# Point mutants of a helical minibinder against a BadM/Rrf2 family regulator

The binder covers a surface near the N-terminus of a BadM/Rrf2 family transcriptional regulator from Actinomycetes. This surface includes the target's first helix and a nearby loop leading into a later helix, and it mixes aromatic side chains, charged groups and exposed backbone. All structures and binding outcomes described here are computational predictions, and none comes from an experiment.

Target sequence: MHITAKADYAVRTLLELAASADAPGKAEALAAAQNIPHKFLESVLSDLRRADLLRSRRGPDGGYWLARPAAEISVADVIRAVEGPLASVRGQRPEDVDYPGPAKPLQLVWLAVRANMRAVLEGVSLADIVADDIPPFIAELTADPAAWTRR

Starting binder, 67 residues: SEEAFEAFFRQMEKRNAAFRKRLKAAEGKLSKEEVEAAKAKHEAEGNEMYERFRKRERLREARERRQ

Predicted starting complex, target first:
């Protein structure tokens, strides 16, 4: 279970728009700010627009802006927009798997993984990150030195 | 493929981090014009790397469709 390059850049791109919300963001400036190849950023912006997370307008006063307030967009919303459902099991939703024999309870493990991913990723908005105001439960998880240990 | 994309962007992120570190180390030693030129060059090189990667992946995907 990996945070993909597309998902990572998508969140970082929307954070740039959230941080400078008083004017539309220009694609060139977004690419420069996060060091994203321009043509890959075009793909990311297209996906985010299709998912209704940003709007765009042509012209000298145009650019990109968030379709909703940054406080109403979670990190999970962005990941789902570009990668689909959280914790997909080989293309299936966890509630839809049905394993034979001793593997049957494994479904519960996948459901628990998705529940924990949702608790973290839905609990953090773009506004929280821009303000450097990470929710206390995330701060508690990362205060544990074990969270920083490579395995 | 997904693996190829992730490997490419892992390399790109390492390259970007190294560049930011070099700019930080050169703080106060470069003019504003020199900083902007370095950024523009880094950006252009990254775009070229991505274009070459995309070309290789499109050729590979085309061969797989013919199989």
């Amino acid at each position: 279970m990996h945070i993909t390059a597309k998902a990572d850049y998508a969140v970082r791109t929307l954070l740039e728009l959230a941080a400078s919300a008083d004017a539309p963001g220009k694609a060139e400036a977004l690419a420069a700010a996060q060091n994203i190849p321009h043509k890959f950023l075009e793909s990311v912006l297209s996906d985010l627009r299709r998912a209704d997370l940003l709007r765009s307008r042509r012209g000298p006063d145009g650019g990109y802006w968030l379709a909703r307030p940054a406080a109403e967009i979670s990190v999970a919303d962005v990941i789902r927009a570009v990668e689909g459902p959280l914790a997909s099991v080989r293309g299936q939703r966890p509630e839809d798997v049905d394993y034979p024999g001793p593997a049957k309870p494994l479904q519960l493990v996948w459901l628990a993984v998705r529940a924990n991913m949702r608790a973290v990723l839905e609990g953090v908005s773009l506004a929280d990150i821009v303000a450097d105001d990470i929710p206390p439960f995330i701060a508690e998880l990362t205060a544990d030195p074990a969270a920083w240990t490579r395995r | 493929s997904e693996e190829a994309f992730e490997a490419f962007f892992r390399q790109m992120e390492k390259r970007n981090a190294a560049f930011r570190k070099r700019l930080k180390a050169a703080e106060g030693k470069l003019s504003k014009e020199e900083v902007e030129a370095a950024k523009a060059k880094h950006e252009a090189e990254g775009n070229e790397m991505y274009e070459r990667f995309r070309k290789r992946e499109r050729l590979r995907e085309a061969r797989e469709r013919r199989q």

On helix 1 of the starting binder, Phe5 and Phe9 lie against target Phe40, while Glu6, Glu13, Asn16 and Arg20 make polar contacts. On helix 2, Glu43, Asn47, Tyr50 and Glu51 face the target segment from Pro37 to Phe40. Each mutant carries one binder mutation and is compared with the baseline, the best design up to that point.

## 1. G46S

Taken on its own, G46S is predicted to disfavor binding strongly. Gly46, on binder helix 2, only grazes target Pro37, and the serine mutant cannot be placed on the target with confidence. One plausible reading is that the helix passes too close to the proline to leave room for even a small side chain. Gly46 is kept.

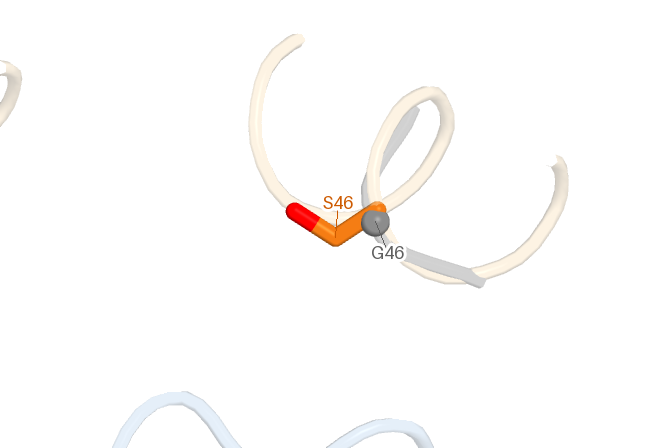
G46S overlaid on the baseline pose, with the old side chain in gray and the new one in orange; target residues, blue in close-ups, are too distant to be drawn here. Only one of the repeated predictions is pictured each time, with dashes for its possible hydrogen bonds; the description keeps to bonds found in a majority of the models.

## 2. E43F

All told, the E43F mutant is predicted to bind the target more strongly. Glu43, on binder helix 2, touches and hydrogen-bonds to target His38, whereas phenylalanine settles against target Glu28, Ala31 and Ala32. The small alanines probably offer a shallow nonpolar patch that a flat ring can cover. The gain comes even though binder Arg20 loses its hydrogen bond to target Asn35 and binder Asn47 no longer rests against target His38. This mutant becomes the baseline.

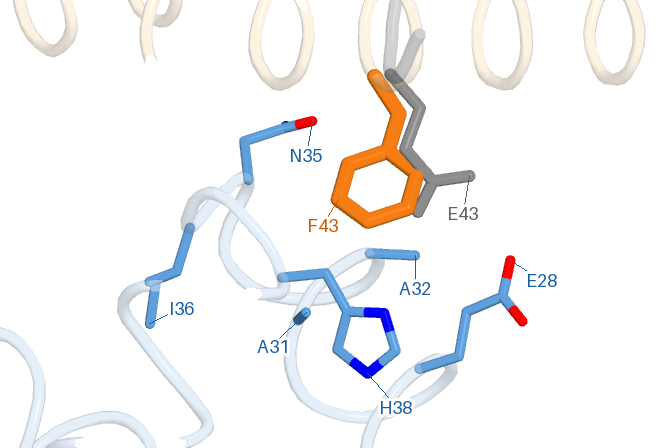
E43F with target Glu28, Ala31, Ala32, Asn35, Ile36 and His38.

## 3. E13V

Put simply, E13V is expected to make the binder hold the target far less tightly. Glu13, on binder helix 1, lies against target Tyr9, hydrogen-bonds to it and forms a salt bridge with target Arg12. The valine mutant has no reliable modelled pose. Short and nonpolar, valine can supply neither polar bond, which seems to outweigh any relief of repulsion from nearby target Asp8. Glu13 stays.

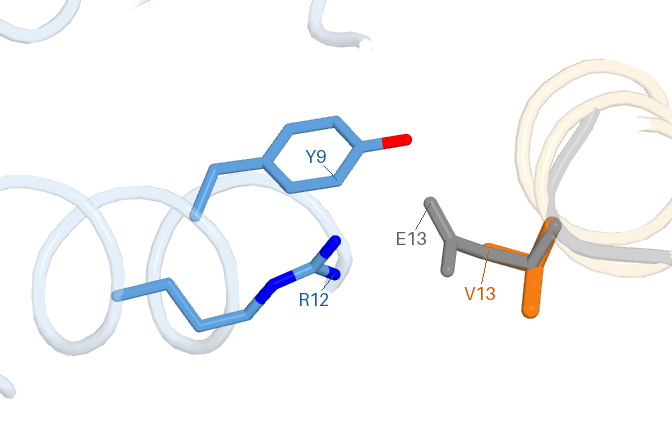
E13V overlaid on the baseline pose, with target Tyr9 and Arg12.

## 4. F43D

Engineered into the baseline, the F43D mutation greatly loosens predicted binding. It removes the ring that covers target Glu28, Ala31 and Ala32, and no dependable complex emerges. Aspartate offers little nonpolar surface and would probably bring a negative charge close to target Glu28. The baseline keeps Phe43.

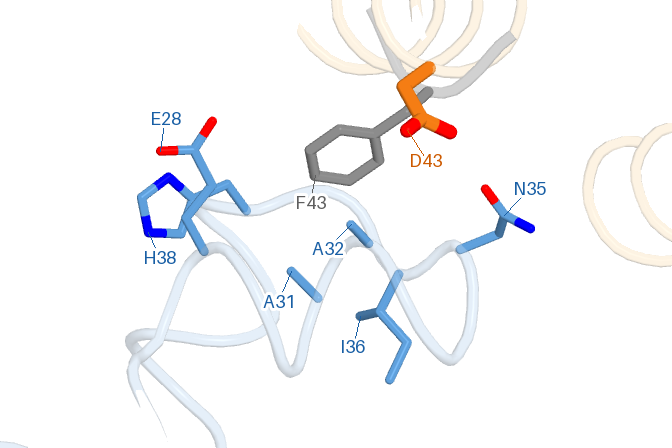
F43D overlaid on the baseline pose, with target residues including Glu28, Ala31 and Ala32.

## 5. R54E

Taken on its own, R54E appears to favor binding in the model. Arg54, on binder helix 2, has no lasting contact with the target, while glutamate lies alongside target Lys39 and forms a salt bridge with it. That lysine also loses its contact with binder Glu51 and now sits near binder Arg58. The benefit could come from the new ion pair, from removing a positive charge near the lysine, or from both. R54E is carried forward with E43F.

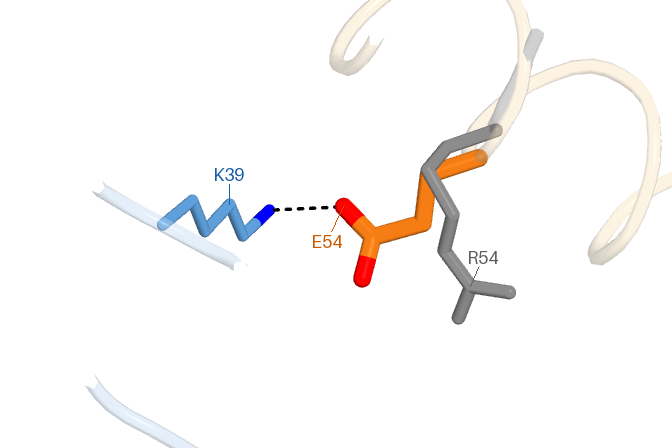
R54E with target Lys39.

## 6. Y50L

All told, the Y50L mutant is computed to bind far more weakly. Tyr50, on binder helix 2, spans target Pro37, Lys39 and Phe40, and with leucine in its place the binder's position becomes uncertain. Hydrophobicity alone seems insufficient here, perhaps because leucine lacks the reach and flat face of the ring. Tyr50 is retained.

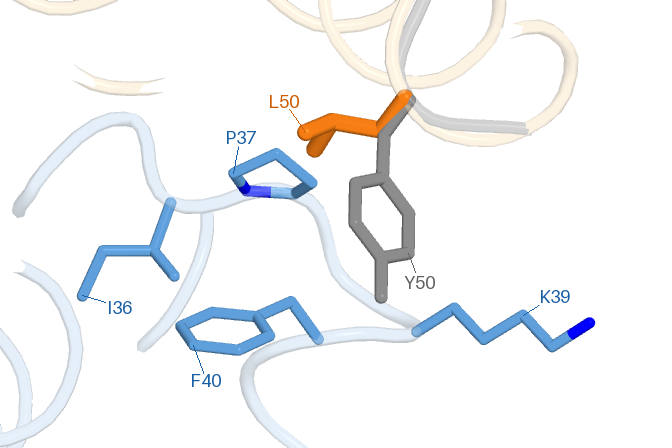
Y50L overlaid on the baseline pose, with target Ile36, Pro37, Lys39 and Phe40.

## 7. R58V

Put simply, R58V leaves the binder's predicted grip about as it was. Arg58, on binder helix 2, places a positive charge near target Lys39, and valine makes no persistent contact. The repulsion removed is presumably weak, as is common between flexible side chains in solvent. The mutation is not adopted.

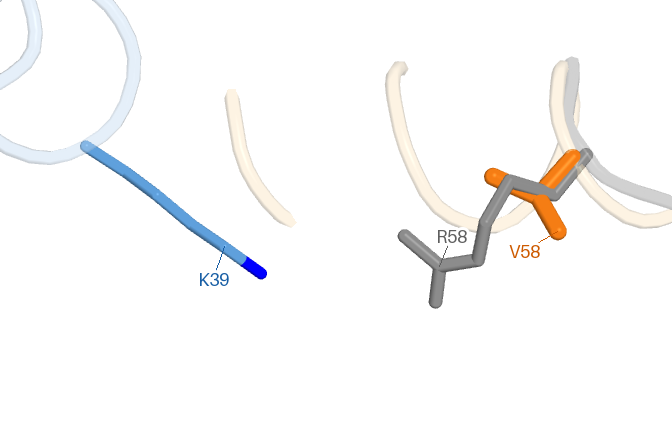
R58V with target Lys39.

## 8. M12Y

Engineered into the baseline, the M12Y mutation tightens predicted binding. Met12, on binder helix 1, only brushes target Pro37. Tyrosine rests against both Pro37 and Asn35 of the target and hydrogen-bonds to the Asn35 backbone. It likely suits this loop because one side chain provides a ring to cover the proline and a hydroxyl to meet the exposed main chain. M12Y joins E43F/R54E in the baseline.

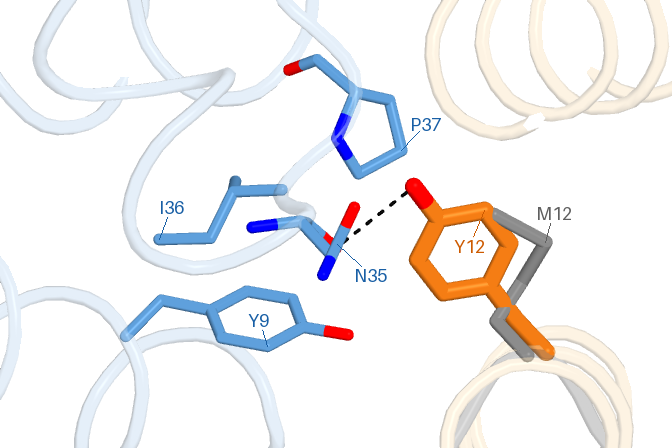
M12Y with target Tyr9, Asn35, Ile36 and Pro37.

## 9. E13K

Taken on its own, E13K is predicted to disfavor binding heavily. Lysine keeps none of the glutamate's contacts with target Tyr9 and Arg12, and its charge probably repels the arginine. Elsewhere, binder Asn16 loses its hydrogen bond to the backbone of target Asn35, and binder Glu2 comes near the like-charged target Glu83. Together with E13V, this suggests that the site calls for a carboxylate. Glu13 remains.

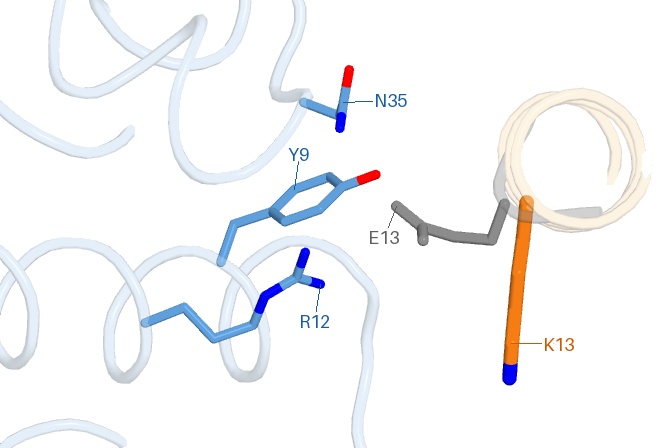
E13K with target Tyr9, Arg12 and Asn35.

## 10. F9R

All told, the F9R mutant is expected to bind much more weakly. Phe9, on binder helix 1, nestles among target Ala5, Tyr9, Pro37 and Phe40, whereas the arginine mutant yields no trustworthy pose. Burying a charge in this largely nonpolar hollow is likely to be costly, as is giving up the fit of the ring. The baseline is unchanged.

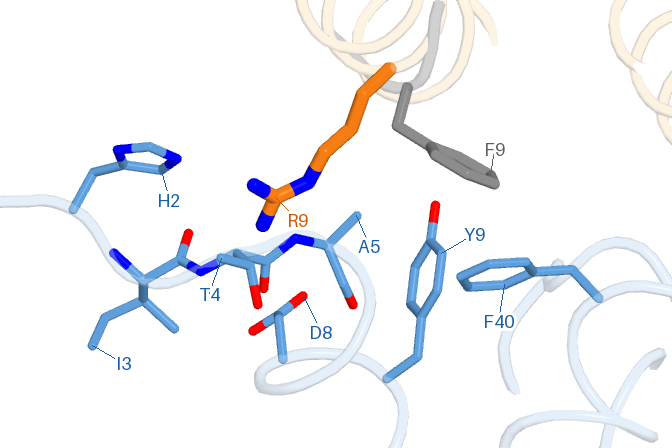
F9R overlaid on the baseline pose, with target residues including Ala5, Tyr9 and Phe40.

## 11. E54V

Put simply, with E54V the binder is predicted to hold the target about as tightly as before. Valine gives up both the packing and the salt bridge with target Lys39, and binder Arg58 is no longer close to that lysine. Since the salt bridge appears dispensable, the benefit of R54E may owe more to removing arginine than to adding glutamate. Glu54 stays in the baseline.

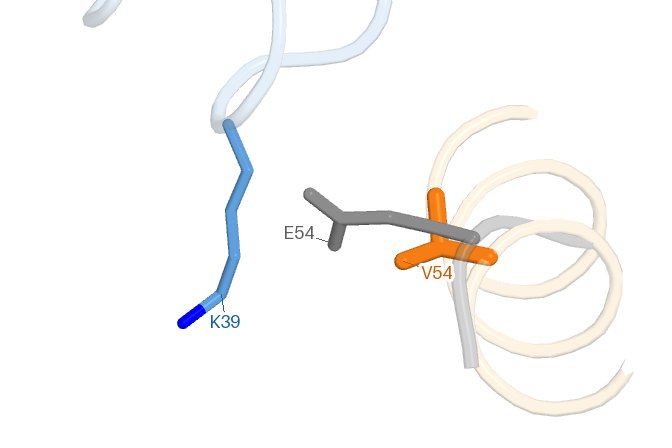
E54V with target Lys39.

## 12. F43K

Engineered into the baseline, the F43K mutation sharply loosens modelled binding. Where phenylalanine covers target Glu28, Ala31 and Ala32, lysine makes only glancing contact with Glu28. A new contact between binder Tyr12 and target Ile36 does not compensate. Glutamate, aspartate and lysine all fare worse than phenylalanine here, so the patch seems to reward coverage more than charge of either sign. Phe43 is kept.

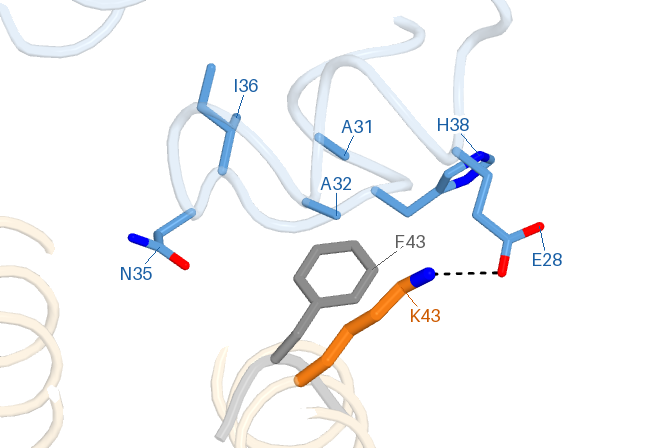
F43K with target residues including Glu28, Ala31, Ala32 and Ile36.

## 13. E36K

Taken on its own, E36K appears roughly neutral for predicted binding. Neither glutamate nor lysine at this position on binder helix 2 engages the target consistently, which probably explains why a charge reversal is tolerated. The mutation is not carried forward.

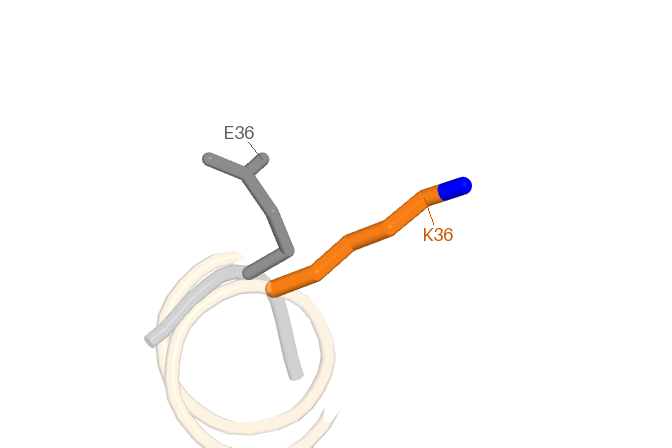
E36K, with no target residue near enough to be drawn.

## 14. Y50E

All told, the Y50E mutant is predicted to bind far more weakly. Glutamate still touches target Pro37 and Lys39 and adds hydrogen bonds to the backbone of target His38, Lys39 and Phe40, but the packing against Phe40 is gone. Binder Phe8 and Tyr12 gain contacts with target Pro37 and Ile36, respectively. Meanwhile, binder Glu6 loses its hold on target Thr4 and Ala5, and binder Tyr12 loses its hydrogen bond to target Asn35.

As with Y50L, the missing ring is a likely cause, and the new hydrogen bonds may not repay the cost of stripping water from a carboxylate. Tyr50 stays.

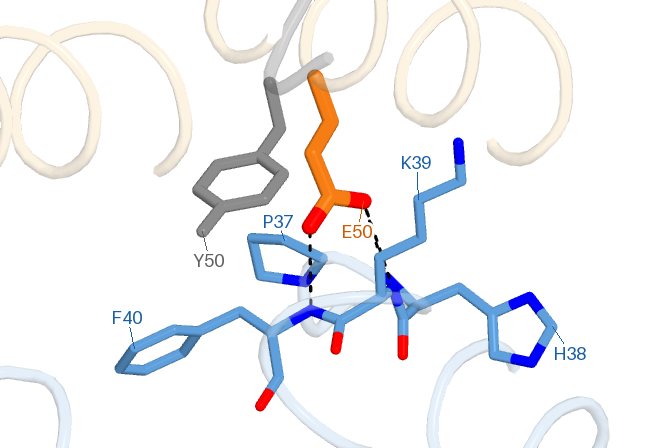
Y50E with target Pro37, His38, Lys39 and Phe40.

## 15. N47A

Put simply, N47A makes the computed grip on the target much weaker. Asn47, on binder helix 2, hydrogen-bonds to the backbone of target His38, and alanine makes no stable contact. Binder Glu51 gains a salt bridge with target Lys39, and binder Arg58 is no longer near that lysine, but these changes do not rescue the mutant. The bond to the backbone may help fix the position of helix 2. Asn47 is retained.

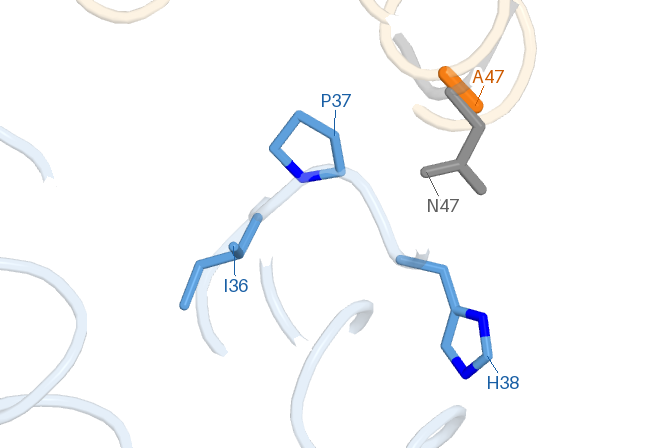
N47A with target Ile36, Pro37 and His38.

## 16. F43Y

Engineered into the baseline, the F43Y mutation roughly preserves predicted binding. Tyrosine covers target Glu28, Ala31 and Ala32 as phenylalanine does, and adds a hydrogen bond to Glu28. The shared ring seems to do the work, while the extra bond may simply replace bonds to water. The baseline keeps Phe43.

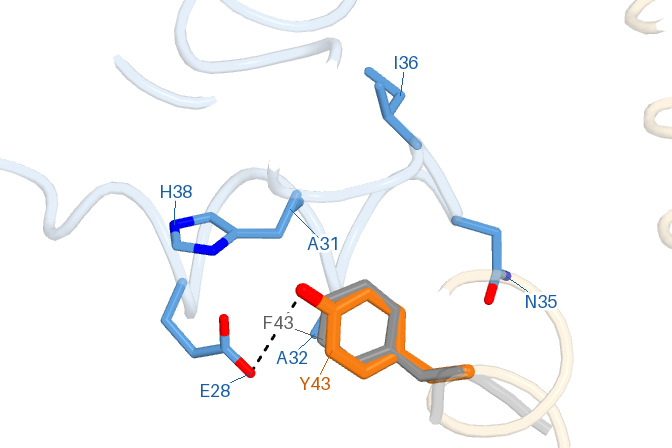
F43Y with target residues including Glu28, Ala31 and Ala32.

## 17. E33A

Taken on its own, E33A is predicted to have little effect on binding. Glu33 lies near the start of binder helix 2, and neither it nor alanine makes sustained contact with the target. The baseline stands.

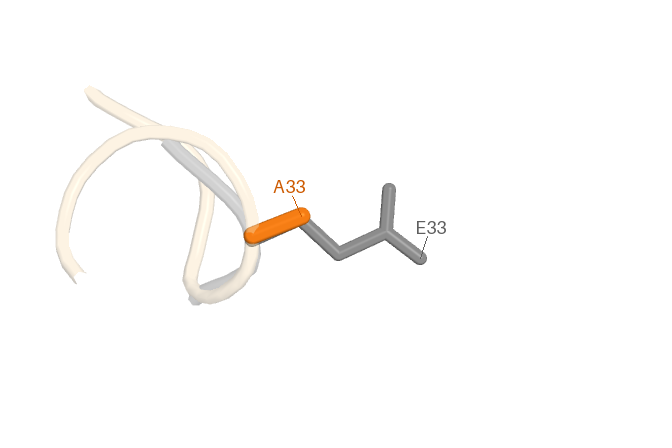
E33A, with no target residue near enough to be drawn.

## The best design and what the target favors

The best design of the series is M12Y/E43F/R54E. It is predicted to bind far better than the starting binder, and its interface is modelled with confidence.

Final sequence: SEEAFEAFFRQYEKRNAAFRKRLKAAEGKLSKEEVEAAKAKHFAEGNEMYERFEKRERLREARERRQ

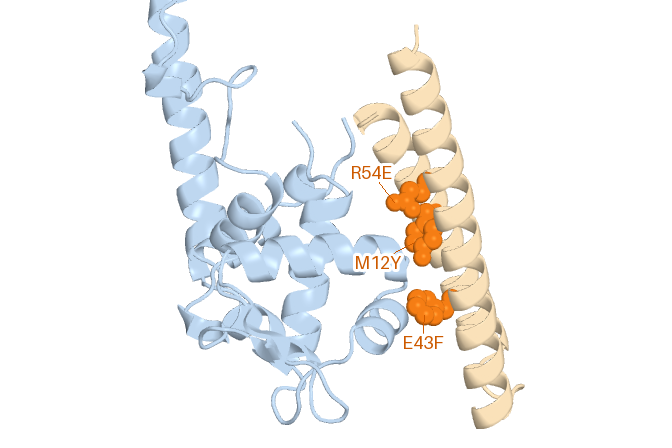
The whole final complex, with the target in pale blue, the binder in pale orange and the M12Y/E43F/R54E side chains as orange spheres.

The predictions favor a binder that surrounds target Pro37 with aromatic rings. Binder Phe9 fills the hollow that the proline forms with target Ala5, Tyr9 and Phe40. Binder Tyr50 extends over target Lys39 and Phe40, and binder Tyr12 reaches the backbone of target Asn35. A further ring at binder position 43, either phenylalanine or tyrosine, covers the patch at target Ala31 and Ala32.

They also favor two polar anchors on the binder: glutamate at position 13, facing target Tyr9 and Arg12, and asparagine at position 47, facing the backbone of target His38. Binder Glu6 and Asn16 bond to the target backbone as well, but no mutant tests them directly. Glycine is preferred to serine at binder position 46. At position 54, glutamate and valine serve about equally, while arginine is less favorable. Positions 33, 36 and 58 tolerate the substitutions tried.

The predictions argue against placing a charge at binder positions 9, 43 or 50, trading the ring at 50 for leucine, or removing either polar anchor. An added hydrogen bond or salt bridge is not in itself a sign of better predicted binding to this surface.